Designing a minibinder against a cytidyltransferase-like domain

The target is a cytidyltransferase-like domain-containing protein, with this sequence: MRRGITFGAFDILHAGHCLMLEEAKKHCDYLIVGLQRDPSITLMGYRGKKKNKPIQAIEEREIQLRANRNVDEIVLYDTEEDLYNLLLKIKPDIRIIGTDWKGKKFTGWDLPIEVYYNSRGHSYSSTELRGRIKNS

Its site combines loop residues (K91 to D93, K102 to K105, W109 to I113) with strand residues E114, V115 and Y117. An 83-residue minibinder meets it through two helices and the loop that follows them.

The binder starts as: SLKDELIDAINDMMNAIWRLIREELGRNMSEDERMELYEEFNEMLYEAYGEEDLEEYSEEELREVYSEFEEIYDEAEELLRNQ

Modelled complex:
Amino acid sequence: MRRGITFGAFDILHAGHCLMLEEAKKHCDYLIVGLQRDPSITLMGYRGKKKNKPIQAIEEREIQLRANRNVDEIVLYDTEEDLYNLLLKIKPDIRIIGTDWKGKKFTGWDLPIEVYYNSRGHSYSSTELRGRIKNS
Amino acid sequence: SLKDELIDAINDMMNAIWRLIREELGRNMSEDERMELYEEFNEMLYEAYGEEDLEEYSEEELREVYSEFEEIYDEAEELLRNQ
Repeated sequence: MRRGITFGAFDILHAGHCLMLEEAKKHCDYLIVGLQRDPSITLMGYRGKKKNKPIQAIEEREIQLRANRNVDEIVLYDTEEDLYNLLLKIKPDIRIIGTDWKGKKFTGWDLPIEVYYNSRGHSYSSTELRGRIKNS
Repeated sequence: SLKDELIDAINDMMNAIWRLIREELGRNMSEDERMELYEEFNEMLYEAYGEEDLEEYSEEELREVYSEFEEIYDEAEELLRNQ
């Protein structure tokens, strides 16, 4: 059984998330989703810049993901250190990560795990959806 | 671009090495032997990859990384043939 894993916040689940999960499931028999409780604690880039807090509560995001037929298991995490430790514990066969990470050292790049770079061949995004909602 | 193609090729080679090790070499090994093998190849790949993100390297530097990854792949294949 080939176990895959992908990580994200999945805030305001949209068609793009669903397409990405569908593509991820094509590369494994069992898809684990690492669901980040609060991405705003993650320091991305320089000098402790924080991301926005998620719009949806963790319970809402978990319910939405569990309803997706491609998701077999959900594990919660908070920090990049937690993510790394999940990889060490789960030892997945394949990790699915976005193509923006091609050529970059993402958390866990140094572990013996095959990586599939999931394409973004669509125009669906949270920003675009928020814009339509705001104008409705 | 040529750099994007080289980065894709390097990533494909890394995946090929891990697939070969996990699916072919590790098949007939104890857990301890498998872990030792993973550590050995991980060290080689880590050294070959270098300190920077691949996107920071020149085309010439990326070709060197790829060439070193090819040598590591060849070593993995040689081990398979000797099992």

Nothing here is measured, and every structure and effect on binding is a model's prediction. Each mutant is compared with the parent sequence, meaning the leading design at that point.

1. Quick check on I7L+L54Y: is the prediction a gain, a loss or a wash? A loss. In helix 1, L7 sits more closely against target K102 and G103 than isoleucine does. In the loop, Y54 keeps the leucine's contact and backbone hydrogen bond with G103. These contacts do not explain the decline.

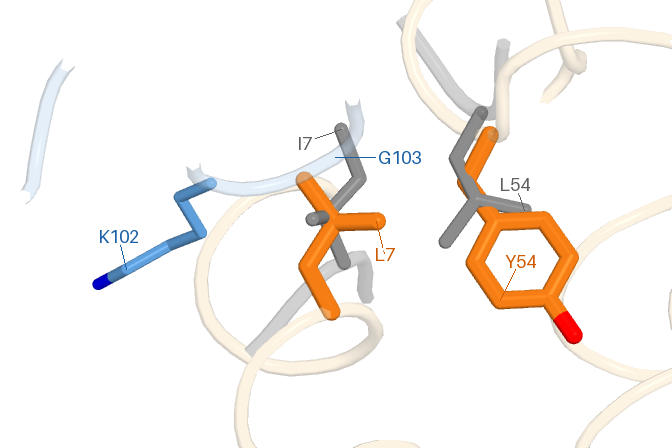
I7L+L54Y beside target K102 and G103, with old side chains gray, new ones orange and target residues blue. Only one of the repeated predictions is pictured each time, with dashes for its possible hydrogen bonds; the text follows the consensus of the predictions, so the two can differ.

2. Is predicted binding lower or higher after E23I+Y38H? Much lower, and the model cannot place the binder reliably. In the parent, E23 in helix 1 forms a salt bridge with target R2, and Y38 in helix 2 rests on target P112. Isoleucine has no charge, and histidine offers proline a smaller, more polar ring. Either could matter.

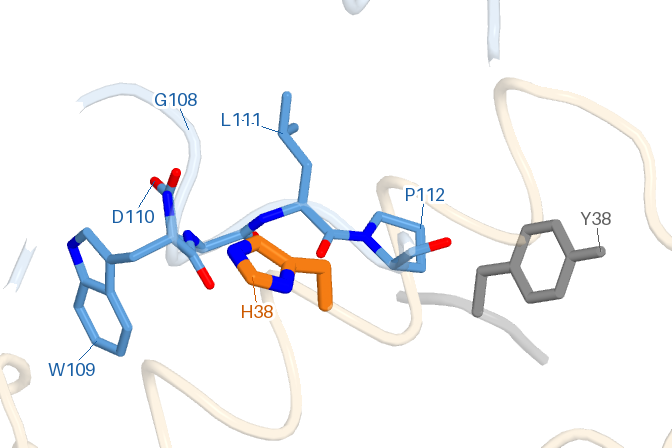
Y38H, overlaid on the parent's pose, near target W109, D110 and P112.

3. Would R22M+D53Y+L54Q be expected to mature affinity? No, predicted affinity erodes sharply, leaving no dependable binding mode. Methionine cannot reproduce the salt bridge from R22 in helix 1 to target D93, or its hydrogen bond to the P112 backbone. The other mutations alter loop residues lying against target G103 to K105, so the cause is unresolved.

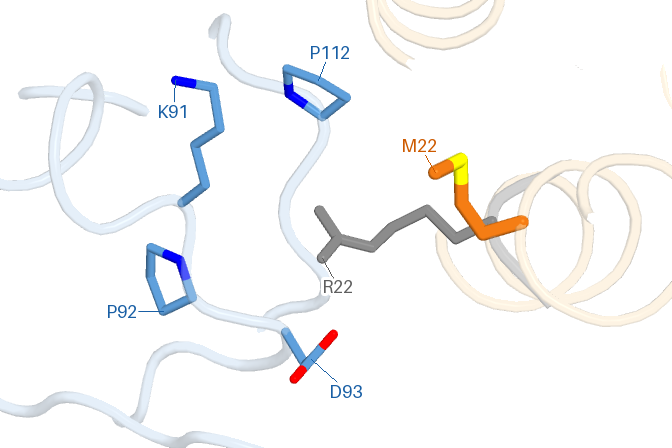
R22M, overlaid on the parent's pose, near target D93 and P112.

4. Does R22K+E55D come out as a predicted gain, loss or wash? A large loss, with the binder's placement uncertain. Both mutations keep their charge but shorten the side chain. That might weaken the reach of binder residue 22 toward target D93, or the contact of loop residue 55 with target K104.

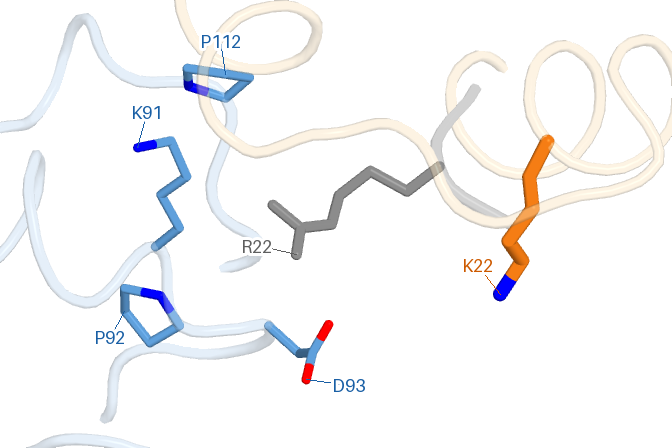
R22K, overlaid on the parent's pose, near target D93 and P112.

5. Is modelled binding lower or higher after D12E+E56D? Higher, and this becomes the parent sequence. Residue 12 in helix 1 has no lasting hold on the target in either form. Loop residue 56, previously unengaged, now forms a salt bridge with target R47. The shorter acid may be better positioned, though it is not tested alone.

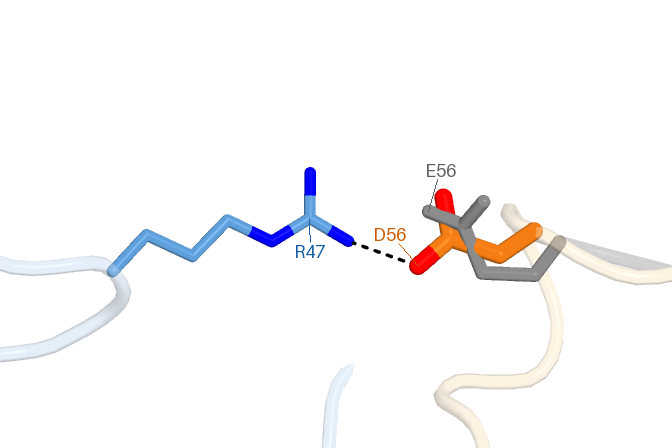
E56D beside target R47.

6. Is N42G+E71A predicted to mature affinity? Yes, and both mutations carry forward. Glycine in helix 2 gives up the asparagine's hydrogen bond to the target D110 backbone, while residue 71 in helix 3 engages the target neither before nor after. The contacts do not account for the gain, but that hydrogen bond appears dispensable.

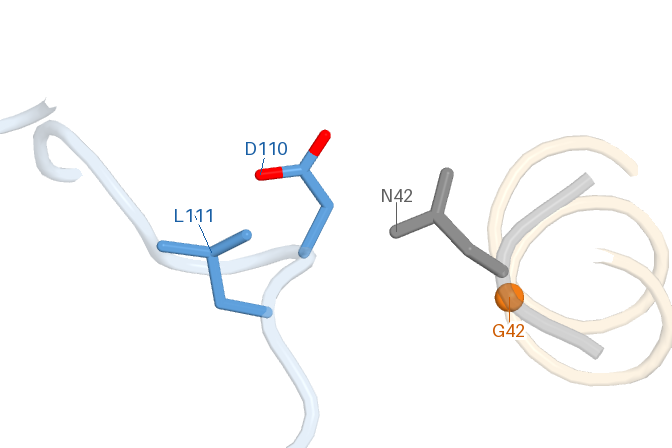
N42G beside target D110 and L111.

7. What is the forecast for M14Q+Y49V: gain, loss or wash? A wash, so the parent stays. In helix 1, Q14 trades methionine's nonpolar contact with target W109 for a hydrogen bond to its backbone. In helix 2, V49 still meets W109 but no longer reaches target K105. Binder I7 also settles against target G103, so gains and losses may cancel.

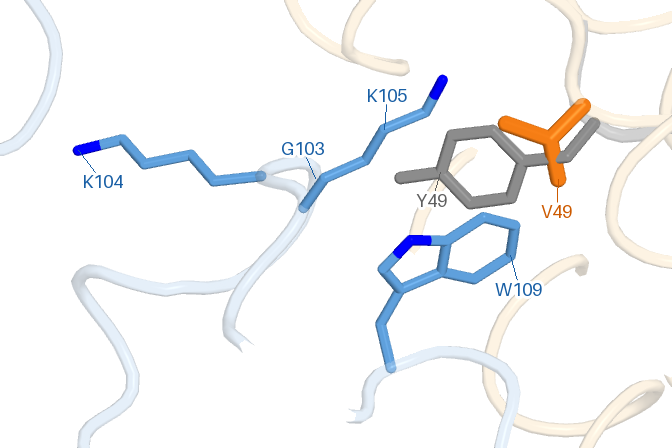
Y49V beside target K105 and W109.

8. Does predicted binding fall or rise with N11V+Y38V+L54S? It falls steeply, and no reliable complex emerges. In the parent, these residues lie against target Y117, P112 and G103, respectively. Valine at 38 and serine at 54 offer much less surface, which may loosen separate parts of the interface at once.

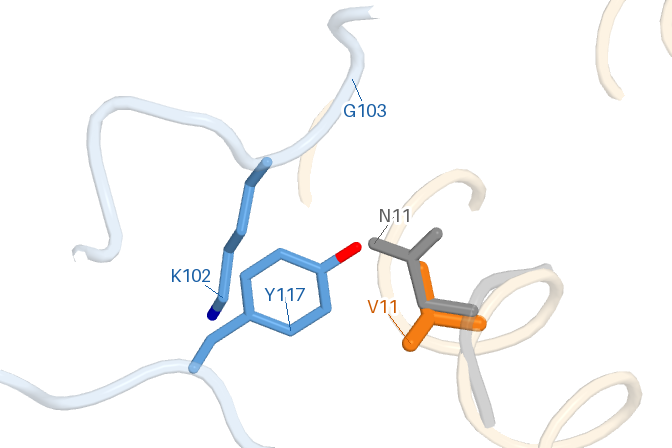
N11V, overlaid on the parent's pose, near target K102, G103 and Y117.

9. Would L45F+Y46A+E52R count as affinity-maturing in the model? Yes, and it becomes the parent sequence. In helix 2, F45 reaches target W109, which leucine does not, and the small A46 still touches it. Loop residue 52 only grazes target K105 either way. Binder W18 gains a hydrogen bond to the target L111 backbone, and binder M35 meets target K91. Moving the aromatic ring along the helix may seat it better against the tryptophan.

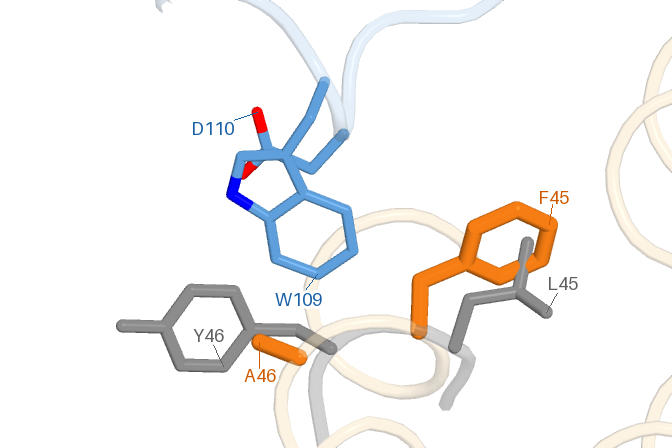
L45F and Y46A beside target W109 and D110.

10. Gain, loss or wash: what is predicted for R22K+R34A+E55S? A large loss. The parent's R22 bonds to target D93 and the backbones of P92 and P112, whereas K22 merely brushes P112. S55 keeps its backbone bond to target G103 but loses K104, and residue 34 in helix 2 remains unengaged. The binder shifts, perhaps because both ends of the interface weaken.

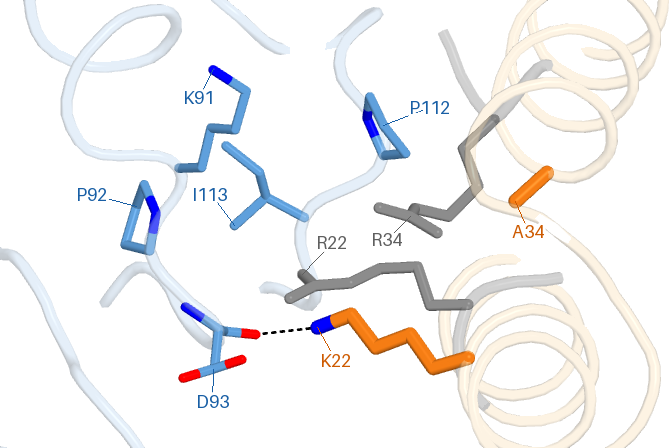
R22K and R34A, shown with target P92, D93 and P112.

11. Is computed binding lower or higher after R22K+E51P+E68A? Neither; it is essentially unchanged, and the parent stays. K22 loses target D93 and P92 but keeps its contact and hydrogen bond with P112. Loop residue 51 still skims target K105, and residue 68 in helix 3 stays uninvolved. A new hydrogen bond from binder N11 to the target K102 backbone may compensate.

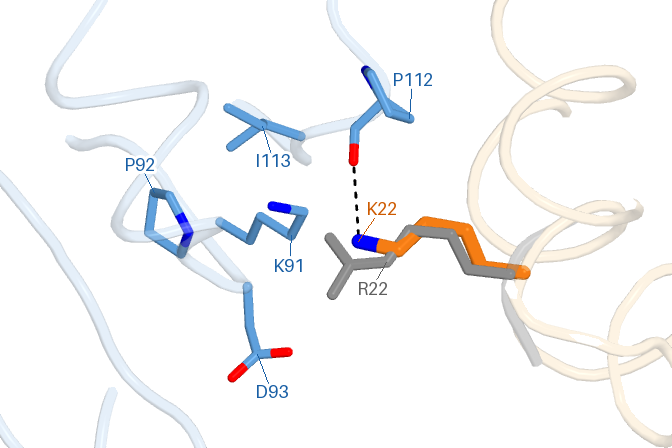
R22K beside target P92, D93 and P112.

12. Should we expect R22K+L79V to mature affinity? No, predicted affinity drops sharply, with no trustworthy docking. L79 in helix 3 has no regular contact with the target, so valine might act through the fold, as it favors helices less than leucine does. That could compound the loss of arginine at binder position 22.

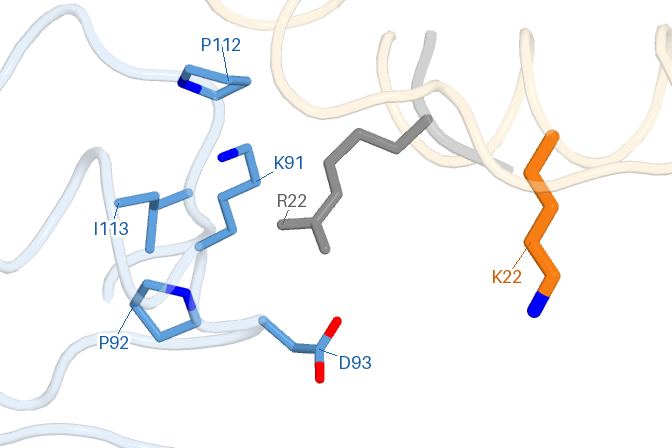
R22K, overlaid on the parent's pose, near target P92, D93 and P112.

13. Quick check on N11D+Y38L+A46Y: predicted gain, loss or wash? A large loss, and the binder docks differently. D11 leaves target Y117 for a salt bridge with K89, L38 abandons target P112, and the restored Y46 lies against target L88, L111 and P112. These new contacts belong to another arrangement and evidently do not make up for the old ones.

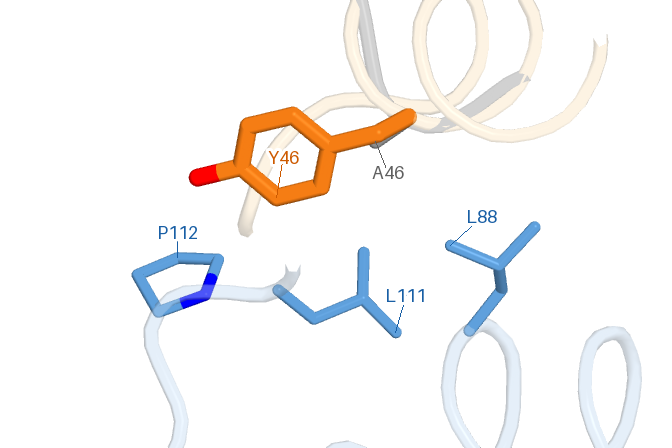
A46Y near target L88, L111 and P112, with the parent overlaid on the mutant's pose.

14. Is predicted binding weaker or stronger after N15K+R22V? Far weaker, and the binder's position is in doubt. The parent's N15 in helix 1 rests against target E114 and hydrogen-bonds to the V115 backbone. Lysine lacks its compact amide, while valine at 22 can supply none of arginine's polar bonds.

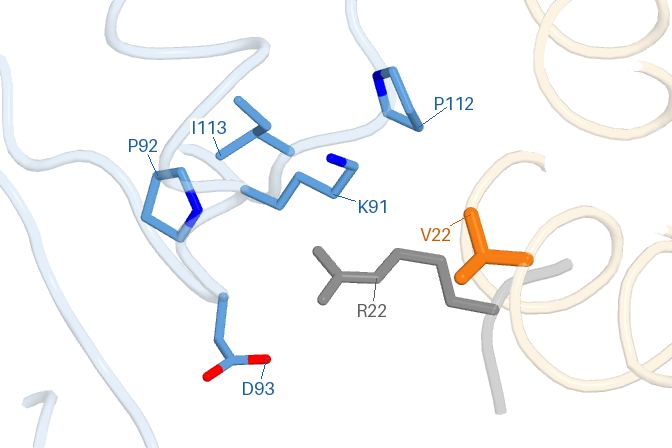
R22V, shown with target P92, D93 and P112.

15. Does the model treat R22K+F45L as affinity-maturing? No, predicted affinity erodes badly. The binder moves, and neither K22 nor L45 holds the target. Leucine serves at 45 in earlier parents, but alongside Y46 and R22. With alanine at 46, losing the phenylalanine may leave target W109 too little cover.

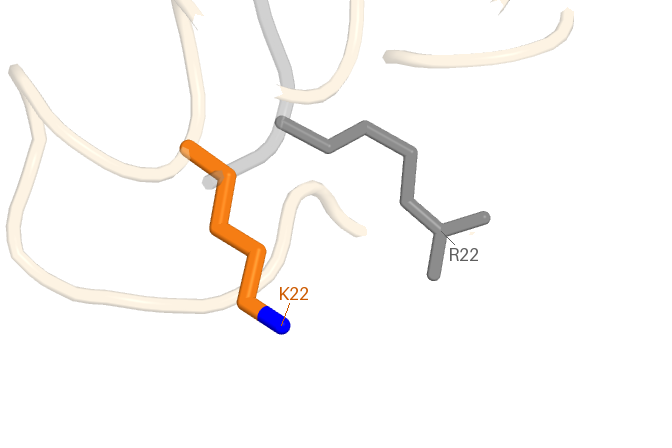
R22K, with the parent overlaid on the mutant's pose and no target residue near enough to draw.

16. Is N15A+E51Y a computed gain, loss or wash? A large loss. A15 loses the hydrogen bond to target V115 and hardly reaches E114. The backbone of Y51 bonds to target K105, and binder E55 bonds to target Y46, yet neither rescues the design. The missing amide at 15 is the likelier cause.

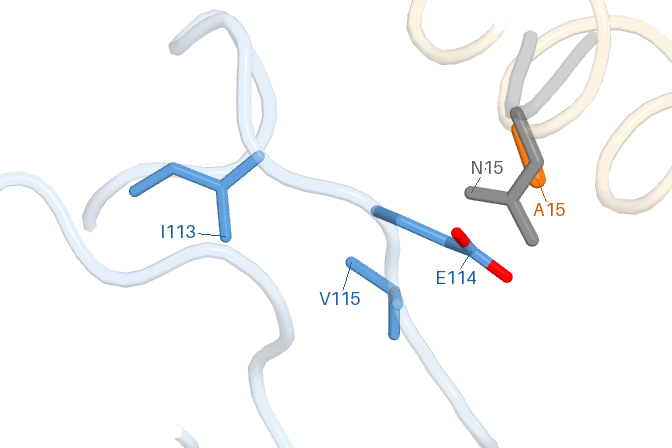
N15A beside target E114 and V115.

17. Does modelled binding go down or up with N15H+Y49F? Far down. F49 preserves the tyrosine's contacts with target K105 and W109, but H15 touches target V115 without the hydrogen bond. Binder N11 loses target Y117, and binder R19 loses target E114, despite a new salt bridge from binder E55 to target K104. Histidine may be unsettling helix 1 along the strand.

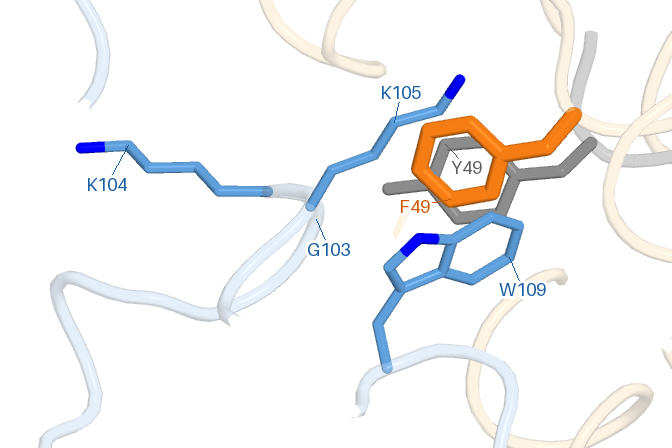
Y49F beside target K105 and W109.

18. Would R22K+Y49V be predicted to mature affinity? No, predicted affinity stays about flat, and the parent remains. K22 holds target P112 without D93, and V49 holds target W109 without K105. Lysine at 22 thus seems tolerable in some combinations, and both level results with it preserve the P112 hydrogen bond.

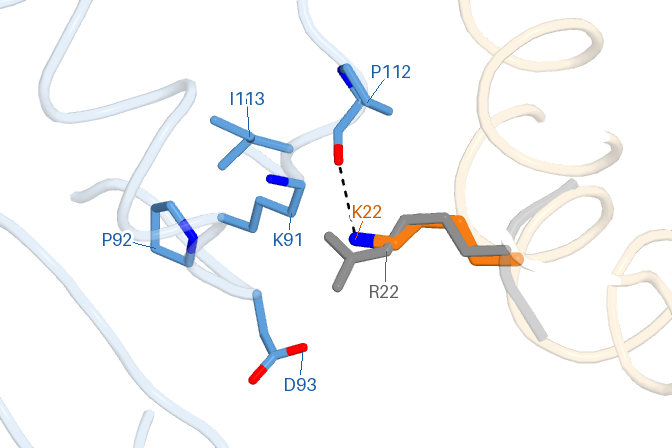
R22K, shown with target P92, D93 and P112.

19. What does the model expect of R52Y+L54M: gain, loss or wash? A wash, so neither mutation is kept. Y52 is as peripheral to target K105 as arginine is, and M54 retains leucine's contact and backbone bond with target G103. Binder I7 and N11 gain contacts around target K102, while binder M35 loses target K91.

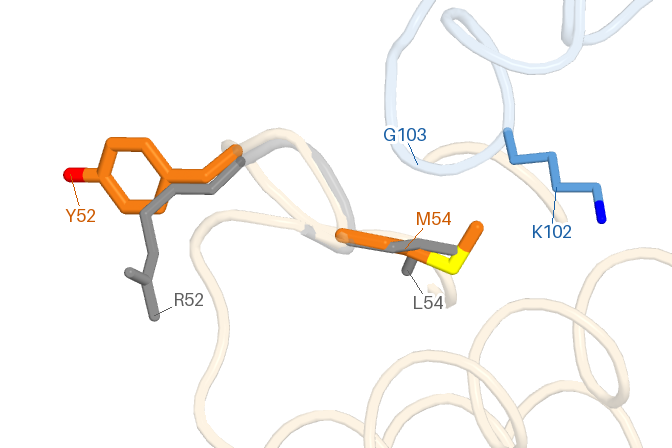
R52Y+L54M near target K102 and G103.

The best design is mutant 9, which carries D12E+N42G+L45F+Y46A+E52R+E56D+E71A. Its interface is modelled with confidence, and it is predicted to bind far better than the start, although the D56 salt bridge to target R47 is no longer among its contacts.

Its sequence is: SLKDELIDAINEMMNAIWRLIREELGRNMSEDERMELYEEFGEMFAEAYGERDLEDYSEEELREVYSEFEAIYDEAEELLRNQ

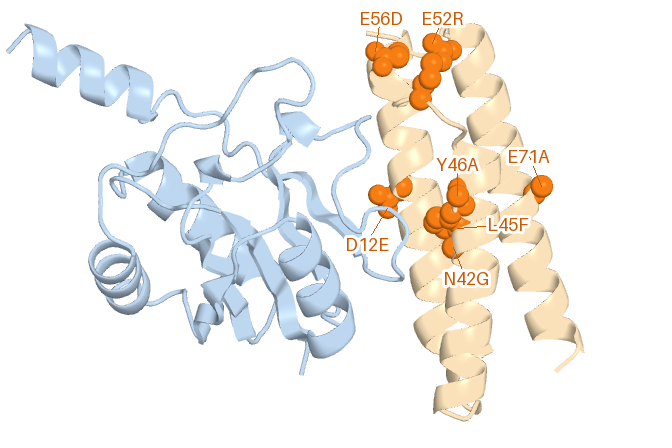
The final complex, with the target pale blue, the binder pale orange and side chains that differ from the start as orange spheres.

What does this target want from a binder? Along helix 1, the predictions favor a small amide at 15 to bond with the target V115 backbone, flanked by D8, N11 and R19 facing target K102, Y117 and E114. Arginine is the safest choice at 22, where it reaches target P92, D93 and P112 together. They also favor aromatic W18 and Y38 around target P112, and nonpolar cover for target W109 from M14, F45, a small A46, and tyrosine or valine at 49. The binder's loop should keep its backbone bonds to target G103 and K105, with leucine or methionine at 54 and glutamate at 55.

The predictions argue against replacing binder N15, shrinking Y38 or E55, removing the ring at 45, or putting an uncharged residue at 22. Lysine at 22 is a gamble. Every mutant here combines mutations, so these preferences are inferred from patterns, and none is established for a single residue.